Target: a type II toxin-antitoxin system HicB family antitoxin from a Chloroflexota bacterium, possibly a single domain of it.

Target sequence: MDVHDYVRLPYHIGMMRSETVDGNVGWVSWVEELEGCISQGETPAEAASMIYEAMELWIETALESGEAVPFPRPEPAHSGRFQVRLPSSLHTALVRAAEREGVSLNQYVSNSLAAASGWWEVDEGIPARVS

Starting binder: SRRVLRALFRFFRRRPARRRREGRPSRVSREEQAKALLILLDAARDPEVRALSEEEQIREVRRAFREYGLRDLEESPDFDRFVREVFA

Structure prediction before any mutation:
Amino acid sequence: MDVHDYVRLPYHIGMMRSETVDGNVGWVSWVEELEGCISQGETPAEAASMIYEAMELWIETALESGEAVPFPRPEPAHSGRFQVRLPSSLHTALVRAAEREGVSLNQYVSNSLAAASGWWEVDEGIPARVS
Amino acid sequence: SRRVLRALFRFFRRRPARRRREGRPSRVSREEQAKALLILLDAARDPEVRALSEEEQIREVRRAFREYGLRDLEESPDFDRFVREVFA
């Protein structure tokens, strides 16, 4: 496989806010499966774009050195069910908010988590994205 | 910049050659990787640092790595080559 073949694989991208040396806020991105594959941008969108150039360079340098390129980890199958512990007052606030919007508590919480995480519903086979 | 990224990737990939006897290779944490990248991008952009001699550039980056808690990285035997690649 060459660089072109690898970059098409569904690698997992991480991102975090960071502070520059000057004290300005920036964004750092990385490829989970490719150790040390990291890039930077001034905005989340820029960091998300720049990581693909970094991935190409990472894979290129690994192939030049005759080193193996890891494959992406399989996406784990999560049930979509989990438990959280909430303060009693927050639980009450969520119930009241759901009632105001005319939806179930479950639907209200699900929508709120989707908005907070940048997830949006997709057709089967297209992964969700962070925005 | 691409030059900084290529140098960094080679440096991180080759770092653990010193100890292979037992256990897993030591991984550089994401926090350490982020600090290293930011230090190098700042140094590569700084006209005063770019104007320094090669030896002075190495000393400046080594000092910054020490200051920001990256002592294990700056003590790597490949560190000088790594810095030369950044400014080449």

Nothing here was tested at the bench: all structures and effects on binding are computed.

## Mutant 1

Q: Does changing the binder's Arg27 to Ser compromise recognition of the target?

A: No, predicted recognition matches that of the reference, the best design so far. In its loop, Arg27 forms a salt bridge with the target's Glu35, which serine only grazes. The bridge seems dispensable, and the starting design remains the reference.

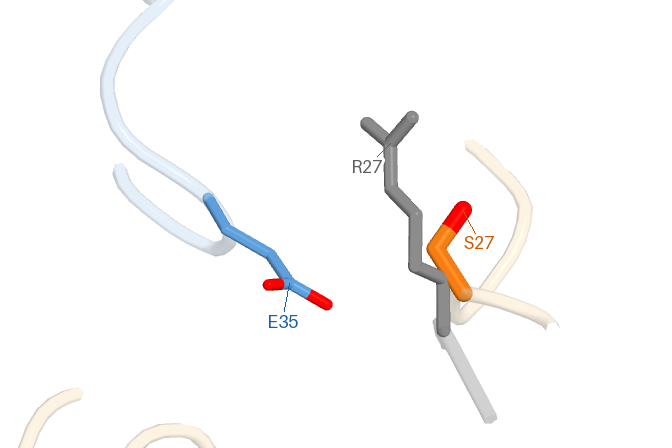
Arg27 to Ser near Glu35, with the old side chain gray, the new one orange and the target's residues blue. Throughout, dashed lines are the polar contacts of just the one model drawn; some don't hold up in repeat predictions, and the text doesn't count them.

## Mutant 2

Q: Is Arg14 to Glu enhancing, neutral or detrimental for affinity?

A: Neutral, by prediction. Arg14, in the binder's first helix, has no lasting contact with the target. Glutamate brings a negative charge near the target's Glu67, apparently at little cost. Arg14 stays.

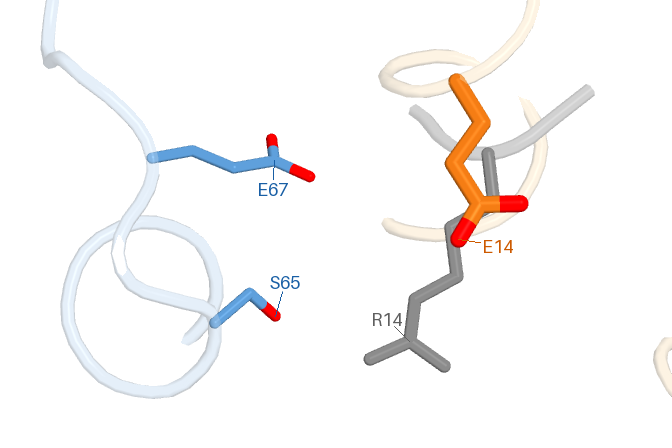
Arg14 to Glu, with the target's Ser65 and Glu67.

## Mutant 3

Q: Do Leu5 to Phe, Arg30 to Leu and Leu37 to Ile together make the binder less effective?

A: Yes, it is predicted to bind less well. In the reference, first-helix Leu5 rests on the target's Ala54. In the second helix, Arg30 lies against the target's Trp30 and hydrogen bonds to the backbone of Val31 and Glu32, while Leu37 covers the target's strand from Ile38 to Gln40. The mutant cannot be placed reliably on the target, and no single mutation can be blamed. All three are dropped.

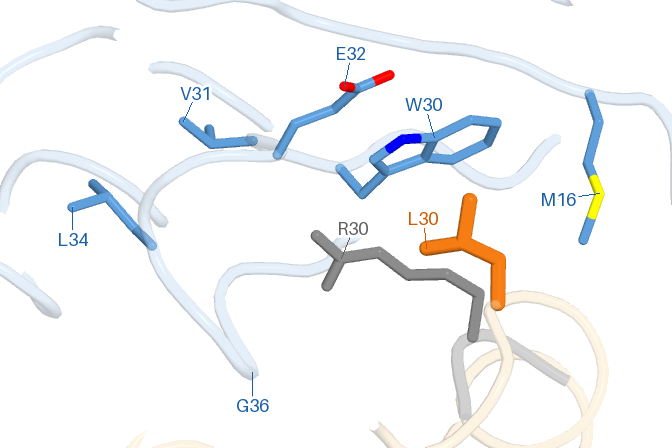
Arg30 to Leu, with target residues including Trp30, Val31 and Glu32.

## Mutant 4

Q: True or false: the Val28 to Ile mutant would outperform the reference.

A: True, it is predicted to bind better. Either side chain at this loop position only brushes the target's Glu35, and the binder's Arg6 loses its packing on Thr61, so the contacts do not explain the gain. Ile28 joins the reference.

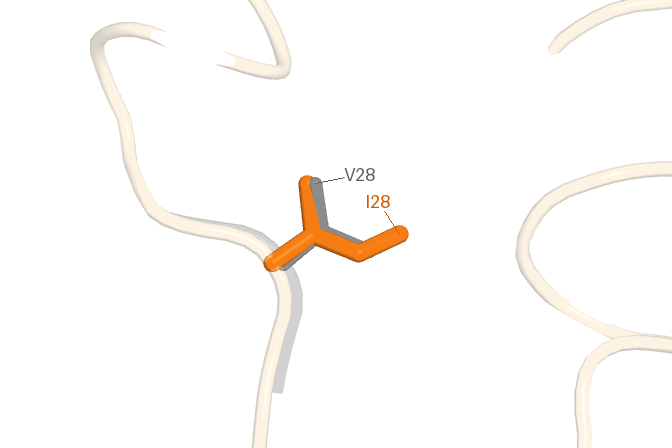
Val28 to Ile, with no target residue near enough to draw.

## Mutant 5

Q: Plainly, does Gln33 to Ser help or harm binding?

A: It helps, in the model. Gln33, in the second helix, skims the target's Gly36 and Ile38, whereas serine settles against Ile38. The binder's Ser26 and the backbone of Arg27 gain hydrogen bonds to Glu35, and Arg27 pairs with Glu67, though first-helix contacts with Leu57 and Gly36 lapse. A smaller side chain may let the neighboring loop sit closer. Ser33 is kept.

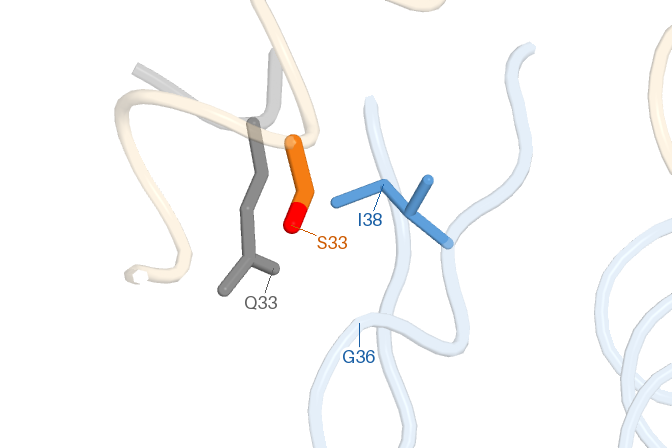
Gln33 to Ser, with the target's Gly36 and Ile38.

## Mutant 6

Q: Does Tyr68 to Asn compromise recognition?

A: No, computed recognition is essentially unaffected. Tyr68, in the fourth helix, leans on the target's Val21. Asparagine touches both Thr20 and Val21 and hydrogen bonds to the Val21 backbone, while several second-helix contacts shift. The new bond may simply offset the loss of the aromatic ring. Tyr68 stays.

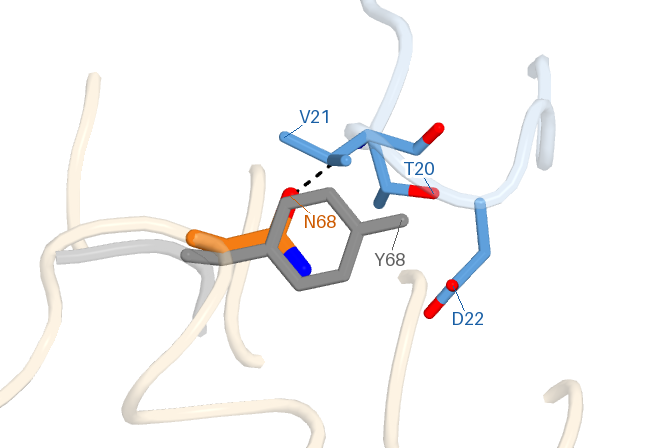
Tyr68 to Asn, with the target's Thr20, Val21 and Asp22.

## Mutant 7

Q: How would you classify the joint effect of Arg27 to Asp, Leu41 to Lys and Asp42 to Gly on affinity?

A: Detrimental, as modelled. Asp27 gives up arginine's links to the target's Glu35 and Glu67, and its loop neighbors Ser26 and Ile28 also let go of Glu35. In the second helix, Lys41 hydrogen bonds to the target's Gln40, where leucine packed. Gly42 removes a like charge near Asp22 but loses contact with Val21. An acid facing glutamates or a helix loosened by glycine could be responsible, but neither is tested alone. None is kept.

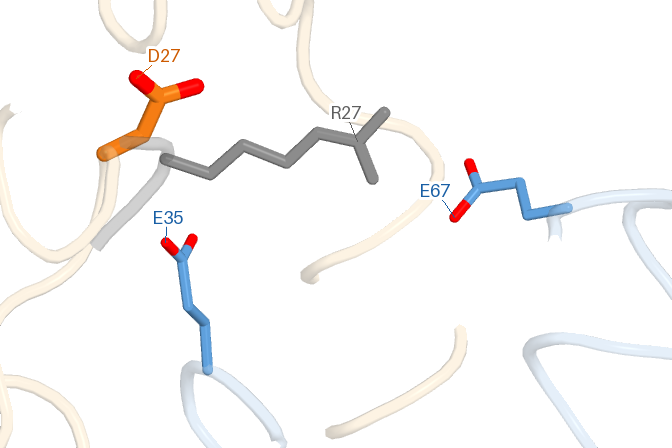
Arg27 to Asp, with the target's Glu35 and Glu67.

## Mutant 8

Q: Is the binder less effective with Pro16 to Arg, Arg27 to His and Leu38 to Gln?

A: No, it is expected to be more effective. Pro16 makes no steady contact, but arginine reaches from the first helix to form a salt bridge with the target's Glu67. His27 lacks that same bridge, which Arg27 supplied, and the loop's hold on Glu35 weakens. In the second helix, Leu38 packs on the target's Val28 and Gln40, whereas Gln38 turns to Thr20 and Val21 and hydrogen bonds to the Val21 backbone. Removing proline may also steady the first helix. The credit cannot be divided, and all three enter the reference.

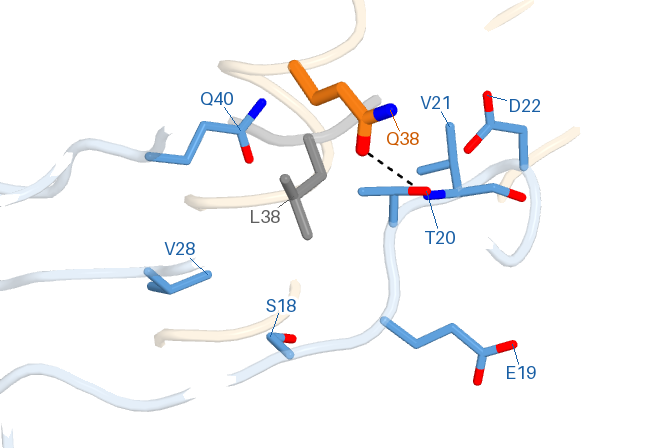
Leu38 to Gln, with target residues including Thr20, Val21, Val28 and Gln40.

## Mutant 9

Q: True or false: the Arg30 to Ser mutant would bind better than the reference.

A: False, it is predicted to underperform. Both side chains touch the target's Trp30 from the second helix, so the contacts alone give no clear reason. Arginine's length and positive charge may suit the aromatic ring better than a short serine does. Arg30 stays.

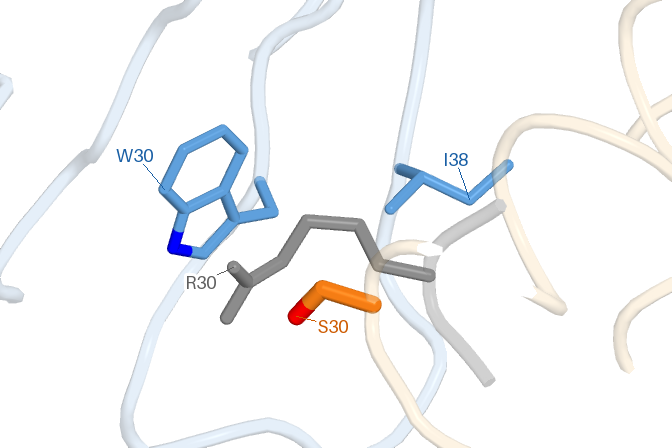
Arg30 to Ser, with the target's Trp30 and Ile38.

## Mutant 10

Q: Simply put, does Arg13 to His help or harm?

A: It helps predicted binding. From the first helix, Arg13 packs on the target's Thr61 and Ala62, hydrogen bonds to Thr61 and pairs with Glu67. Histidine gives up Glu67 but keeps the rest, adding packing on Trp58 and hydrogen bonds to the backbone of Trp58 and Ala62. The compact polar ring seems to fit this end of the target's helix well. Meanwhile the binder's Arg20 takes over Glu67 and Arg16 engages Glu35, although Arg6 loses its bridge to Glu60. His13 is carried forward.

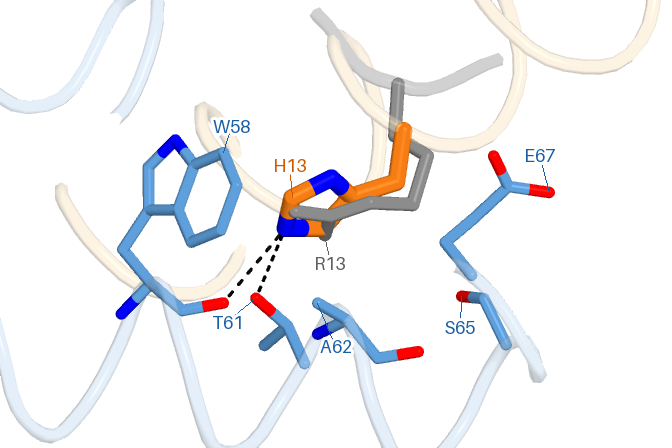
Arg13 to His, with target residues including Trp58, Thr61, Ala62 and Glu67.

## Mutant 11

Q: Is recognition compromised by Phe12 to Trp?

A: No, it is predicted to stay about level. Both rings lie on the target's Gly36 from the first helix, suiting a spot where the target has no side chain. Tryptophan adds a hydrogen bond to that glycine's backbone, without evident benefit. Phe12 stays.

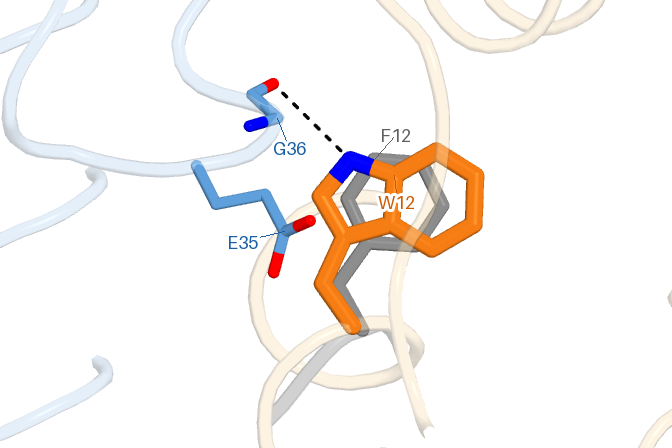
Phe12 to Trp, with the target's Glu35 and Gly36.

## Mutant 12

Q: Would you call Phe9 to Leu enhancing, neutral or detrimental?

A: Detrimental to computed affinity. Phe9 extends from the first helix into a hydrophobic patch formed by the target's Cys37, Ala54, Leu57 and Trp58. Leucine reaches only the last two, probably leaving the patch underfilled. New contacts from the binder's Arg6 to Leu57 and Glu60 do not make up for it. Phe9 stays.

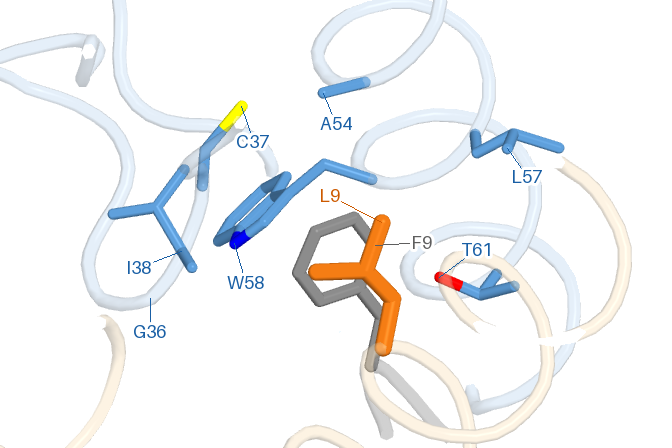
Phe9 to Leu, with target residues including Cys37, Ala54, Leu57 and Trp58.

## Mutant 13

Q: Does Ser33 to Leu render the binder less effective?

A: Yes, less effective by prediction. Leucine keeps serine's contact with the target's Ile38 and adds Gly36, but the binder's Arg16 and Ile28 each lose a hydrogen bond to Glu35. Since serine also outdoes glutamine here, bulk probably disturbs the fit around the target's loop. Ser33 stays.

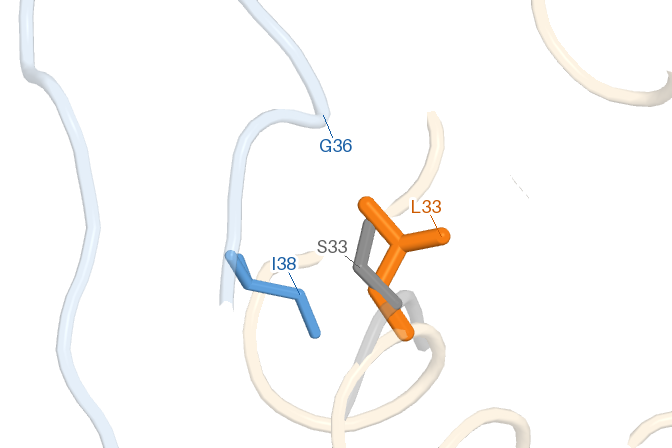
Ser33 to Leu, with the target's Gly36 and Ile38.

## Mutant 14

Q: True or false: Ala17 to Val would beat the reference.

A: False, the two are predicted to roughly tie. Valine, in the first helix, packs against the target's Glu67, which alanine hardly reaches, but the binder's Arg16 loses its salt bridge with Glu35. A nonpolar contact with a charged residue may offer little. Ala17 stays.

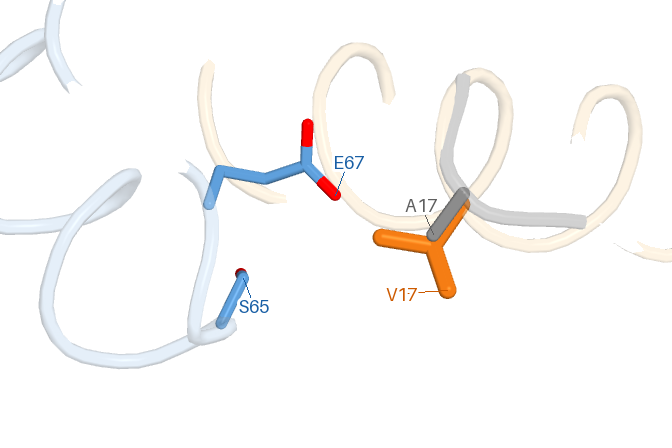
Ala17 to Val, with the target's Ser65 and Glu67.

## Mutant 15

Q: In plain terms, does Leu37 to Phe help or harm binding?

A: Neither, really, in the model. Leucine lies along the target's strand at Ile38 and Ser39, and phenylalanine stretches on to Gln40. This surface seems to accept the larger hydrophobic group without rewarding it. Leu37 stays.

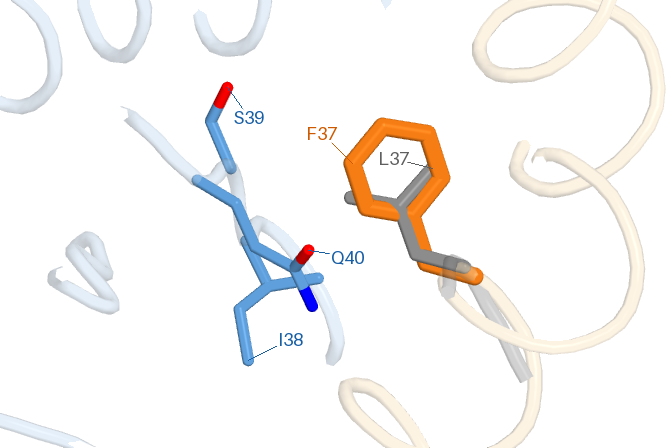
Leu37 to Phe, with the target's Ile38, Ser39 and Gln40.

## Mutant 16

Q: Does Arg15 to Phe compromise recognition?

A: No, modelled recognition is much the same. Neither side chain at this first-helix position keeps contact with the target. The binder's Arg6 regains its bridge to Glu60, but that also happens in the previous four mutants without improving on the reference. Arg15 stays.

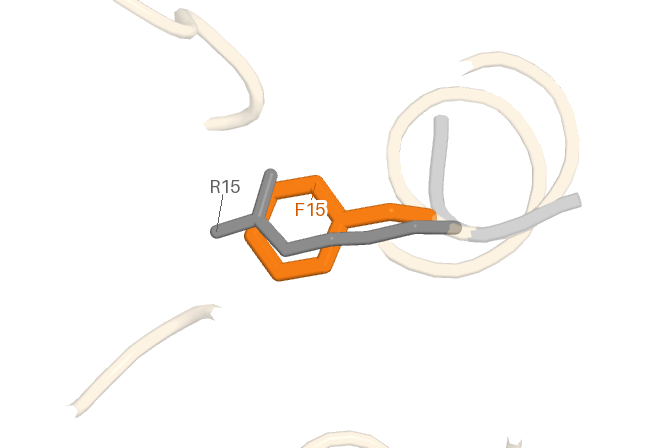
Arg15 to Phe, with no target residue near enough to draw.

## What the target wants

The best design is mutant 10, which combines Arg13 to His, Pro16 to Arg, Arg27 to His, Val28 to Ile, Gln33 to Ser and Leu38 to Gln. It is predicted to bind far better than the starting design, with a confidently modelled interface.

Final binder: SRRVLRALFRFFHRRRARRRREGRPSHISREESAKALQILLDAARDPEVRALSEEEQIREVRRAFREYGLRDLEESPDFDRFVREVFA

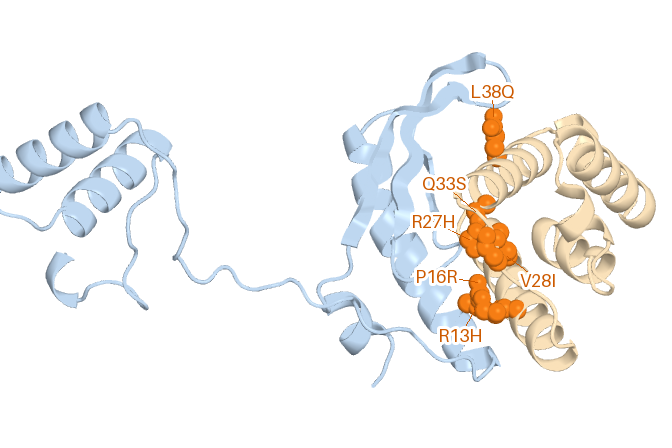
The whole final complex, with the target pale blue, the binder pale orange and the side chains that differ from the start as orange spheres.

On the binder's first helix, the predictions favor phenylalanine at 9 to fill the patch around the target's Leu57 and Trp58, flanked by Leu5 and an aromatic ring at 12. At 13 they favor histidine, which hydrogen bonds to Thr61 and the nearby backbone. Arginines at 2, 10, 16 and 20 meet the target's Glu53, Glu64, Glu35 and Glu67 respectively, though individual salt bridges often seem expendable.

In the binder's loop, isoleucine is preferred to valine at 28, for unclear reasons. On the second helix, the predictions favor arginine at 30 against the target's Trp30, a small serine at 33, and leucine or phenylalanine at 37 along the target's strand. Gln38 bonds to the target's Val21 backbone, but its benefit is seen only alongside Arg16 and His27.

The predictions argue against shrinking the binder's side chains at 9 or 30 and against adding bulk at 33. They also disfavor Phe5 with Leu30 and Ile37, and Asp27 with Lys41 and Gly42, each judged only as a group.